Scientist: The target is a bacterial integron gene cassette protein, with this sequence: MTDTPLNPDAVHDRESFIRFVEALIRDREQAENLERDHPEMYRWGGANEWQNGSISSFLDCALAGAEAQDDWGVAQGPSWRDLAVFLFLGKIYE

The starting binder is a nanobody, numbered sequentially along its chain rather than by an antibody scheme: EVQLVESGGGLVQPGGSLRLSCAASGSGFIVLSSAWYRQAPGKGRELVAGIKNNGGTRYADSVKGRFTISRDNAKNTLYLQMNSLRPEDTAVYYCAFRVFNLDTATVEYYWGQGTLVTVSS

Structure prediction before any mutation:
Amino acid sequence: MTDTPLNPDAVHDRESFIRFVEALIRDREQAENLERDHPEMYRWGGANEWQNGSISSFLDCALAGAEAQDDWGVAQGPSWRDLAVFLFLGKIYE
Amino acid sequence: EVQLVESGGGLVQPGGSLRLSCAASGSGFIVLSSAWYRQAPGKGRELVAGIKNNGGTRYADSVKGRFTISRDNAKNTLYLQMNSLRPEDTAVYYCAFRVFNLDTATVEYYWGQGTLVTVSS
């Protein structure tokens, strides 16, 4: 199976957002398999650059990454890209 | 984009101390993590210390208890306090920043040009 690259910048509508989330799910599943199979290799950070392996840490870091952006929340509503970036920061923010 | 300015290297006697600084400037990014690496002559580059935004730190075994990494988030400046320096700490020290580019939504890695630390009598 060829993994689709995670690219929040390409997210601009409902369909691209769904595809992004599906790719993020597969990426998390692959990382979990690698971390289970090679625990010493991933003691500092997760496989595939996952920084957050629990639901609470993922959400905490998505929020922290959002709040690190000076203009976050200024617009009336988020774009589809903003939603994808929010989720992506849950993966990579540390 | 991102510019890194390193300072604080130099010549010091064994047992001495130095404080390295690395200031990140620019716009359109947020910092994900940062670290100090070093490269001794004839050797590969190795991690010395890293720091996460939540304050979590990591140290190479050879420097634990002697070196302290810290960061000033307001200034986007990374520090390395090096105490009890030994001749084997002689190396070029590099700061590294892992950032998220807000315009491209990509993770990017930036390196300083390096600062030389020499520990000898």

Where do they meet?

Colleague: The site combines a hydrophobic helical patch, formed by the target's V85, F88, L89 and I92, with the end of its chain at Y93 and E94. A loop carrying the target's W44 and Q51 lies nearby. The structures here are models, so every effect on binding is a prediction and not a measurement.

Scientist: The first candidate has S33G in CDR1 and N54E in CDR2. How does it fare?

Colleague: S33G/N54E is computed to be favorable and becomes the working design. Binder S33 gives up its hydrogen bond to target E94, and binder E54 only grazes the target. Backbone bonding to E94 shifts from the binder's N53 and N54 to its L32. The loops may settle differently, but neither mutation can take the credit alone.

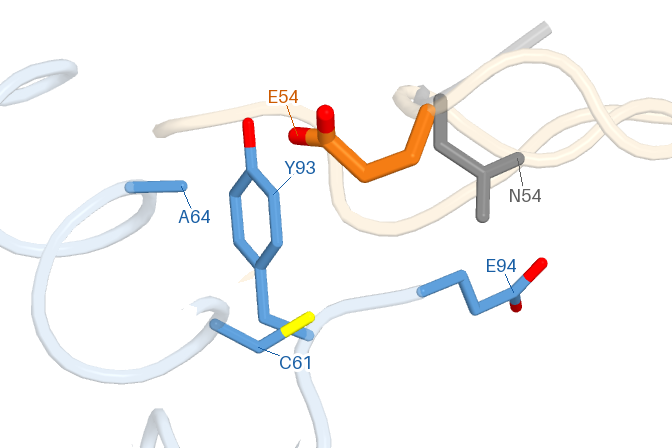
N54E is shown with target C61, A64, Y93 and E94, with the old side chain gray, the new one orange and target residues blue. Here and below, any dashes link polar atoms that lie close in one sampled model; some don't hold up in repeat predictions, and the text doesn't count them.

Scientist: What about L32F, in CDR1?

Colleague: That is computed to be strongly unfavorable. Binder L32 rests against target I92 and Y93. Phenylalanine still reaches both, but the backbone bond to E94 goes, and the binder's R98, F100 and V107 all lose contact with I92. The ring probably crowds its neighbors away.

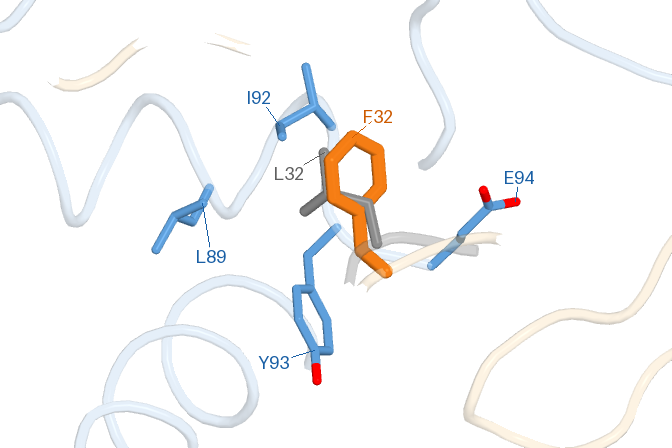
L32F is shown with target L89, I92, Y93 and E94.

Scientist: And F100I, in CDR3?

Colleague: F100I is also computed to be strongly unfavorable. Binder F100 spans the target's V85, F88, L89 and I92, whereas the isoleucine variant cannot be placed reliably. A short, branched side chain may cover this patch poorly, however hydrophobic it is.

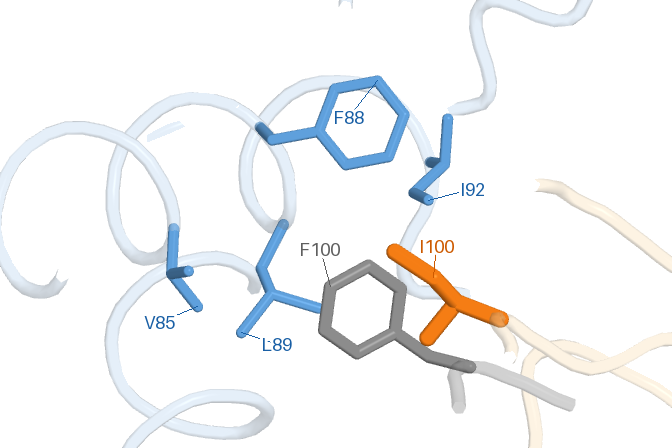
F100I is shown with target V85, F88, L89 and I92.

Scientist: What does F100D do there?

Colleague: It is computed to be very unfavorable, again with no dependable binding arrangement. Aspartate removes the ring and would put a charge against nonpolar side chains, with little to repay it for shedding water.

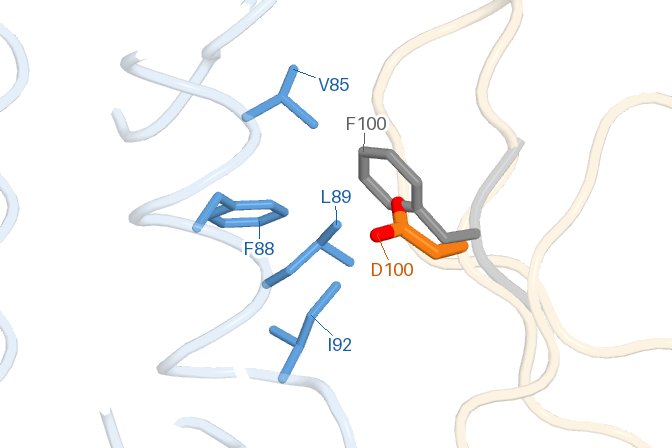
F100D is laid onto the earlier design's pose, with target V85, F88, L89 and I92.

Scientist: Back in CDR1, how does L32H compare?

Colleague: By a wide margin, it is computed to be unfavorable. The model leaves its placement uncertain, so there are no new contacts to read. A rigid, polar ring plausibly suits the space beside target I92 and Y93 less well than leucine does.

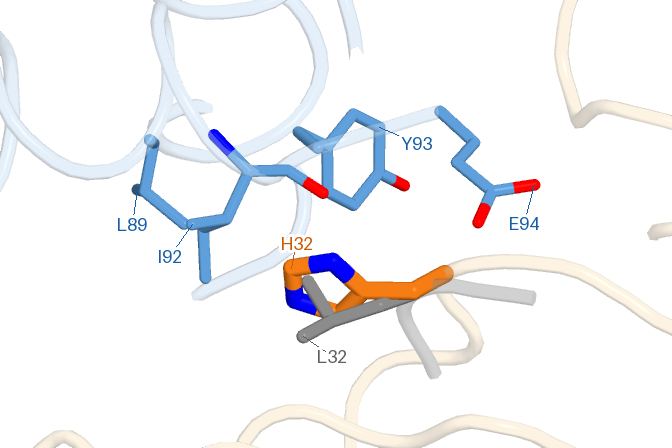
L32H is shown with target L89, I92, Y93 and E94.

Scientist: Does D103N, in CDR3, change anything?

Colleague: It is computed to be neutral, so D103 stays. The binder's backbone there hydrogen-bonds to target R81, while the asparagine variant only brushes R81 and D9. Neither that bond nor the negative charge seems essential.

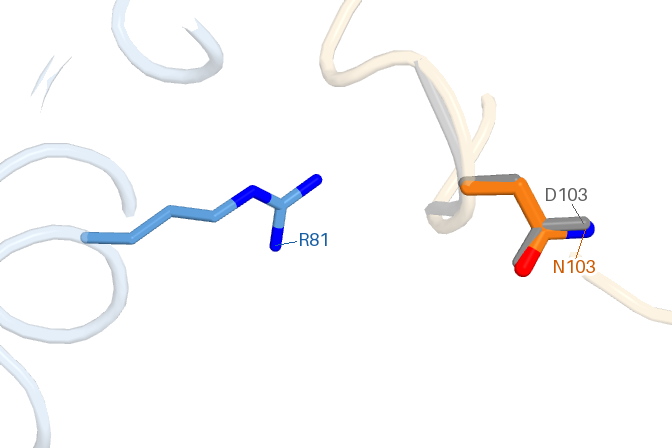
D103N is shown with target R81.

Scientist: How about N53F/R58N, both in CDR2?

Colleague: The pair is computed to be unfavorable. Binder F53 exchanges a hydrogen bond to target Y93 for nonpolar contact with A64, while staying against Y93. Binder N58 loses the contact arginine has with target W44, and L32 loses its backbone bond to E94. This candidate alone cannot separate the two mutations.

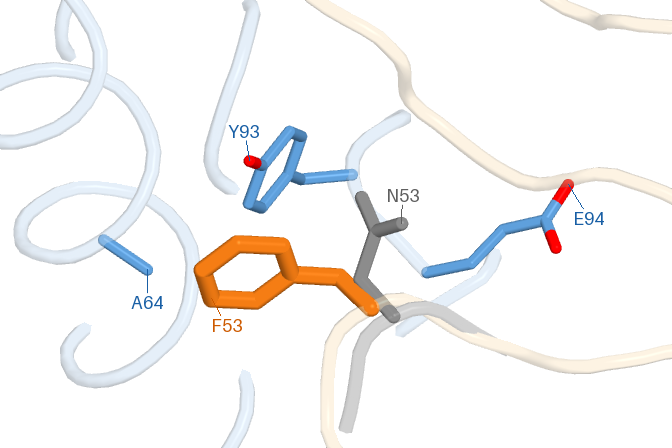
N53F is shown with target A64, Y93 and E94.

Scientist: And K52R, in the same loop?

Colleague: The effect is computed to be neutral, and the lysine stays. Both side chains lie against target E94. Being long and positively charged, either seems to suit this acidic neighbor.

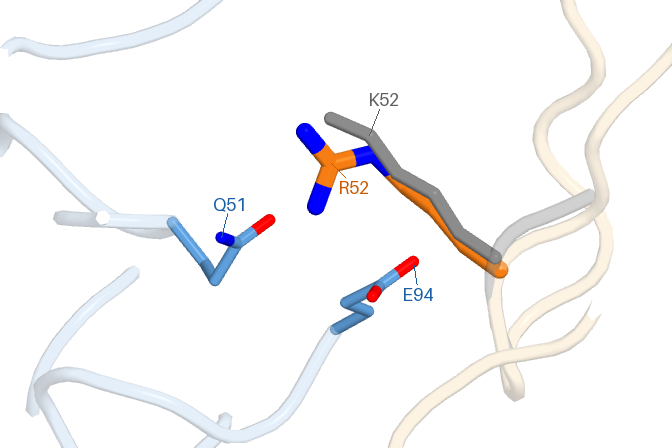
K52R is shown with target Q51 and E94.

Scientist: What happens with F100W/V107L in CDR3?

Colleague: Together they are computed to be unfavorable. Binder W100 covers the same patch and adds target P8, while L107 keeps I92 and adds E49. However, the binder's L102 and D103 lose their backbone bonds to target R81, and its I30 leaves Y93. The added bulk may displace the loop, though either mutation could be responsible.

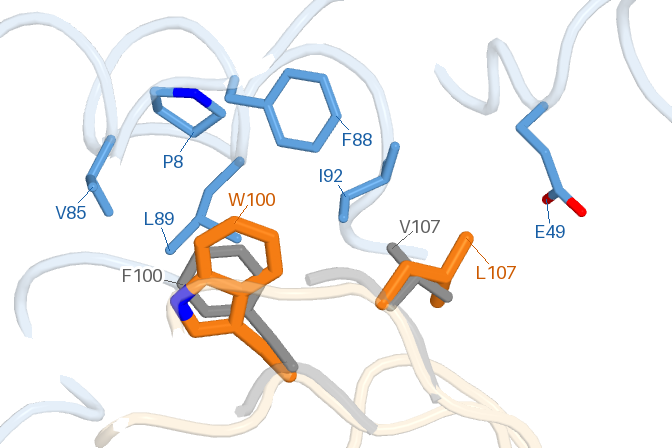
F100W/V107L is shown with target P8, E49, V85, F88, L89 and I92.

Scientist: What does L32V give?

Colleague: L32V is computed to be favorable, and it joins the working design. Valine keeps leucine's contacts with target I92, Y93 and the E94 backbone. Meanwhile binder K52 gains hydrogen bonds to the backbone of target W44 and Q51, and binder N53 switches its hydrogen bond from Y93 to D60. Binder I30 slips off Y93, and F100 off I92. Given the results for both rings, a compact aliphatic residue probably lets the neighboring loops seat better.

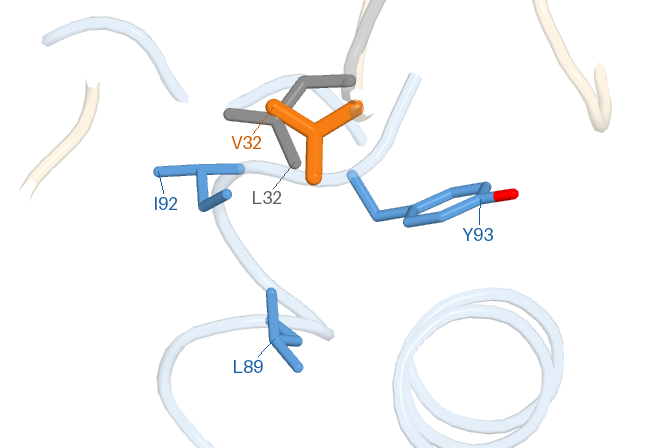
L32V is shown with target L89, I92 and Y93.

Scientist: Next is R98Y, in CDR3. What is the prediction?

Colleague: It is computed to be strongly unfavorable. Binder R98 forms a salt bridge with target E94 and a hydrogen bond to the I92 backbone, whereas tyrosine hardly reaches E94. The bonds just gained by the binder's K52 and N53 also vanish. Arginine's charge and reach appear to anchor the end of the target chain.

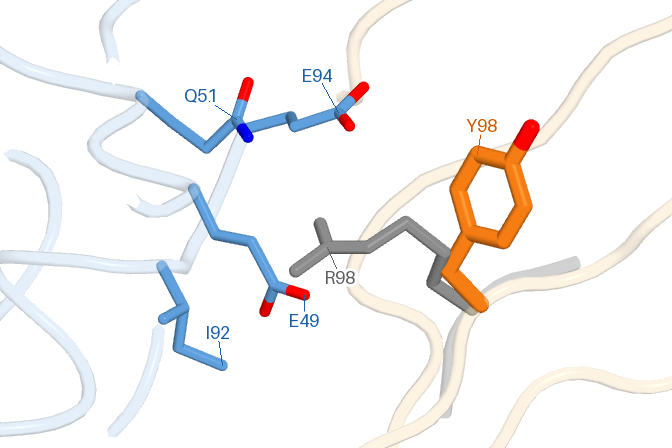
R98Y is shown with target E49, Q51, I92 and E94.

Scientist: How does N53T fare?

Colleague: That one is computed to be neutral and is not kept. Threonine loses asparagine's contacts with target D60 and Y93, but stays against C61, preserves the backbone pairing with E94 and adds a hydrogen bond to that residue's backbone. The exchange seems about even.

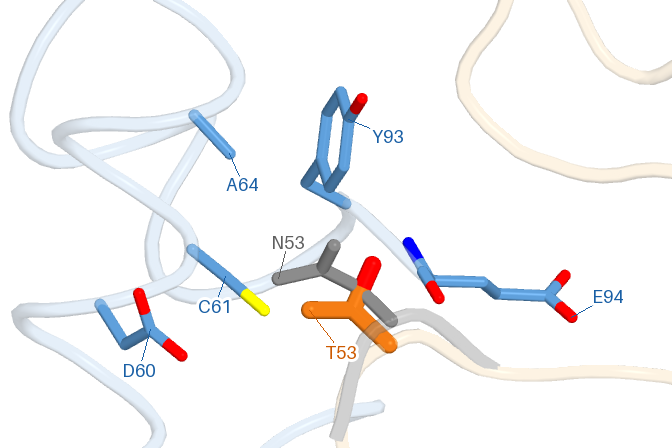
N53T is shown with target D60, C61, A64, Y93 and E94.

Scientist: And N53F on its own?

Colleague: It too is computed to be neutral, so N53 remains. The ring lies against target A64 and Y93, leaving D60 and C61, and binder K52 loses its bond to the Q51 backbone. The backbone pairing with E94 survives, which may explain the tolerance here. This points toward R58N as the cost in the earlier pair, although the working design has changed since then.

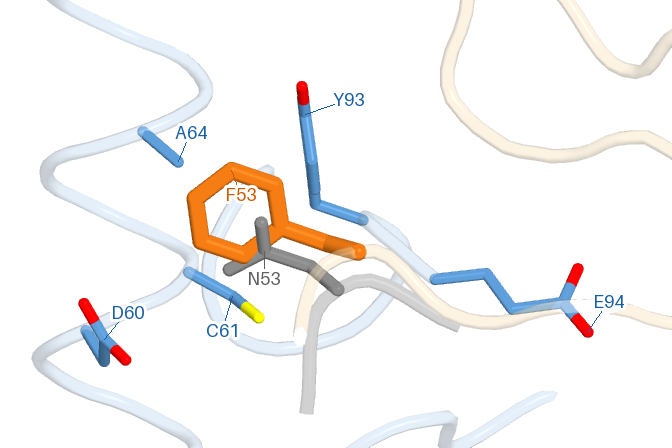
N53F is shown with target D60, C61, A64, Y93 and E94.

Scientist: What about F100L?

Colleague: F100L is computed to be unfavorable. Leucine retains target F88 and L89 but loses V85. Along with the other replacements, this suggests that phenylalanine's size and flat shape fit the patch particularly well.

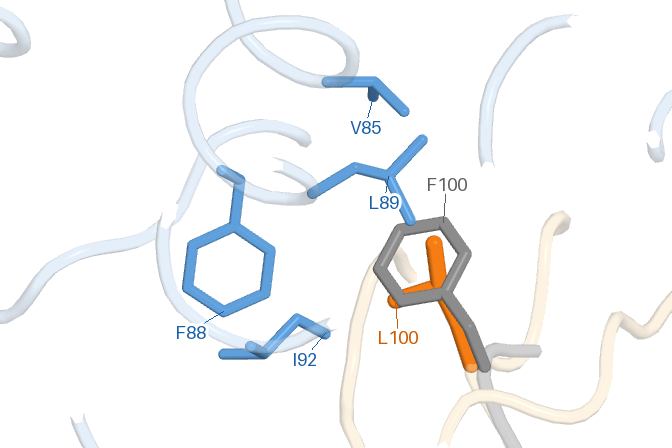
F100L is shown with target V85, F88, L89 and I92.

Scientist: What does G55R do in CDR2?

Colleague: It is computed to be favorable and enters the working design. Glycine makes no lasting contact, while arginine lies along target W44 and G45 and hydrogen-bonds to the backbone of Y42 and R43. Binder E54 also gains contacts with target N52 and G53, though binder N53 leaves Y93 and V107 leaves I92. A long hydrogen-bond donor seems well suited to the loop's backbone carbonyls.

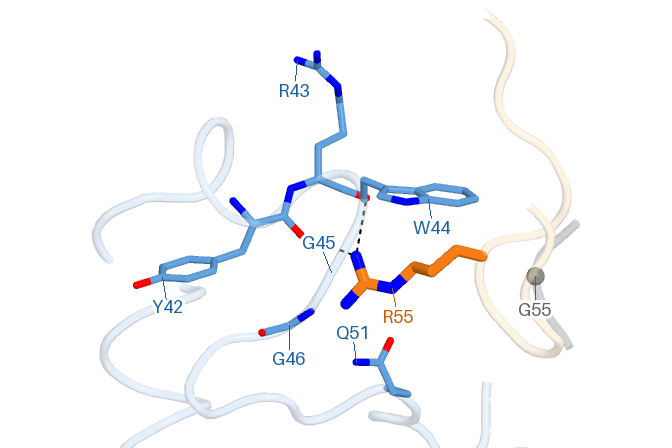
G55R is shown with target Y42, R43, W44, G45, G46 and Q51.

Scientist: And K52V?

Colleague: That mutation is computed to be unfavorable. Binder K52 now hydrogen-bonds to target Q51 and the W44 backbone, and lies against W44 and E94. Valine only skims them, and binder R55 loses its bond to Y42. Since arginine is tolerated in the earlier design, length and a positive tip are probably what count.

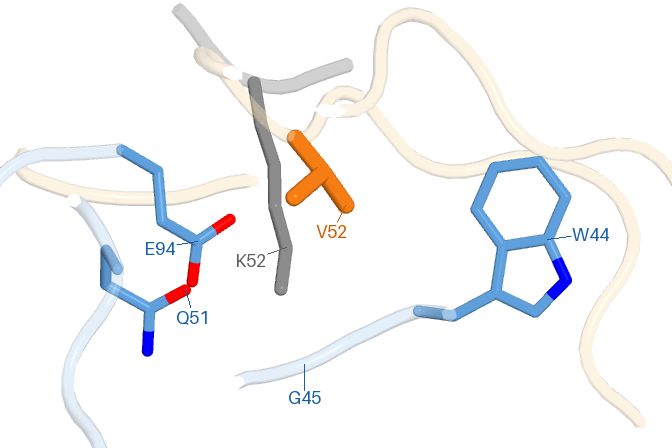
K52V is shown with target W44, G45, Q51 and E94.

Scientist: What if E54N restores the binder's original residue?

Colleague: The reversal is computed to be unfavorable. Binder E54 hydrogen-bonds to the target's G53 backbone and S54, and rests against its N52 and S57. Asparagine makes only glancing contacts, and binder R55 loses its hold on Y42, R43 and W44. Glutamate therefore helps in this setting, perhaps because its reach and charge position the loop for R55.

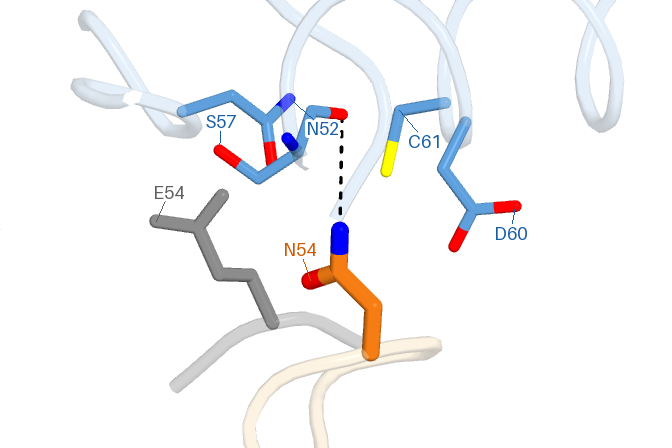
E54N is shown with the old binder laid onto the new pose, beside target N52, S57, D60 and C61.

Scientist: Which design comes out best overall?

Colleague: The one carrying L32V/S33G/N54E/G55R, which is computed to be far more favorable than the start and has a confidently modeled interface. Its sequence is: EVQLVESGGGLVQPGGSLRLSCAASGSGFIVVGSAWYRQAPGKGRELVAGIKNERGTRYADSVKGRFTISRDNAKNTLYLQMNSLRPEDTAVYYCAFRVFNLDTATVEYYWGQGTLVTVSS

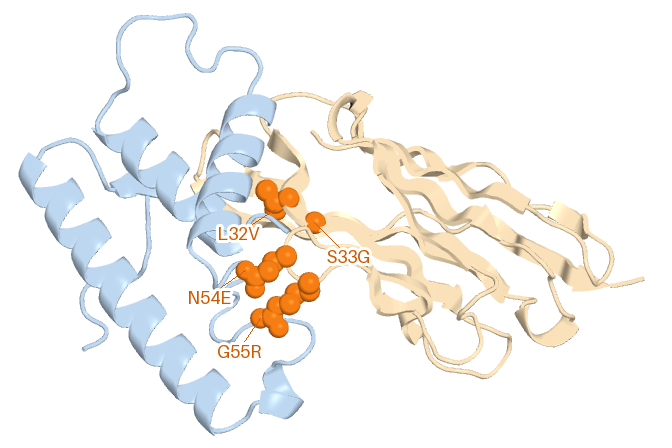
The final complex is shown with the target pale blue, the binder pale orange and the side chains that differ from the start as orange spheres.

Scientist: So what does this target want from a binder?

Colleague: The predictions favor phenylalanine at binder position 100 over the target's hydrophobic patch, arginine at 98 to pair with target E94, and a compact aliphatic residue such as valine at 32, beside target I92 and Y93. In CDR2 they favor long, charged side chains that hydrogen-bond to the target's loops: lysine at 52, glutamate at 54 and arginine at 55. Binder R58, against target W44, may also be worth keeping, while positions 53 and 103 tolerate the changes tried singly.

They argue against rings at binder position 32, smaller or charged residues at 100, enlarging 100 and 107 together, tyrosine at 98, and shortening the side chains at 52 or 54.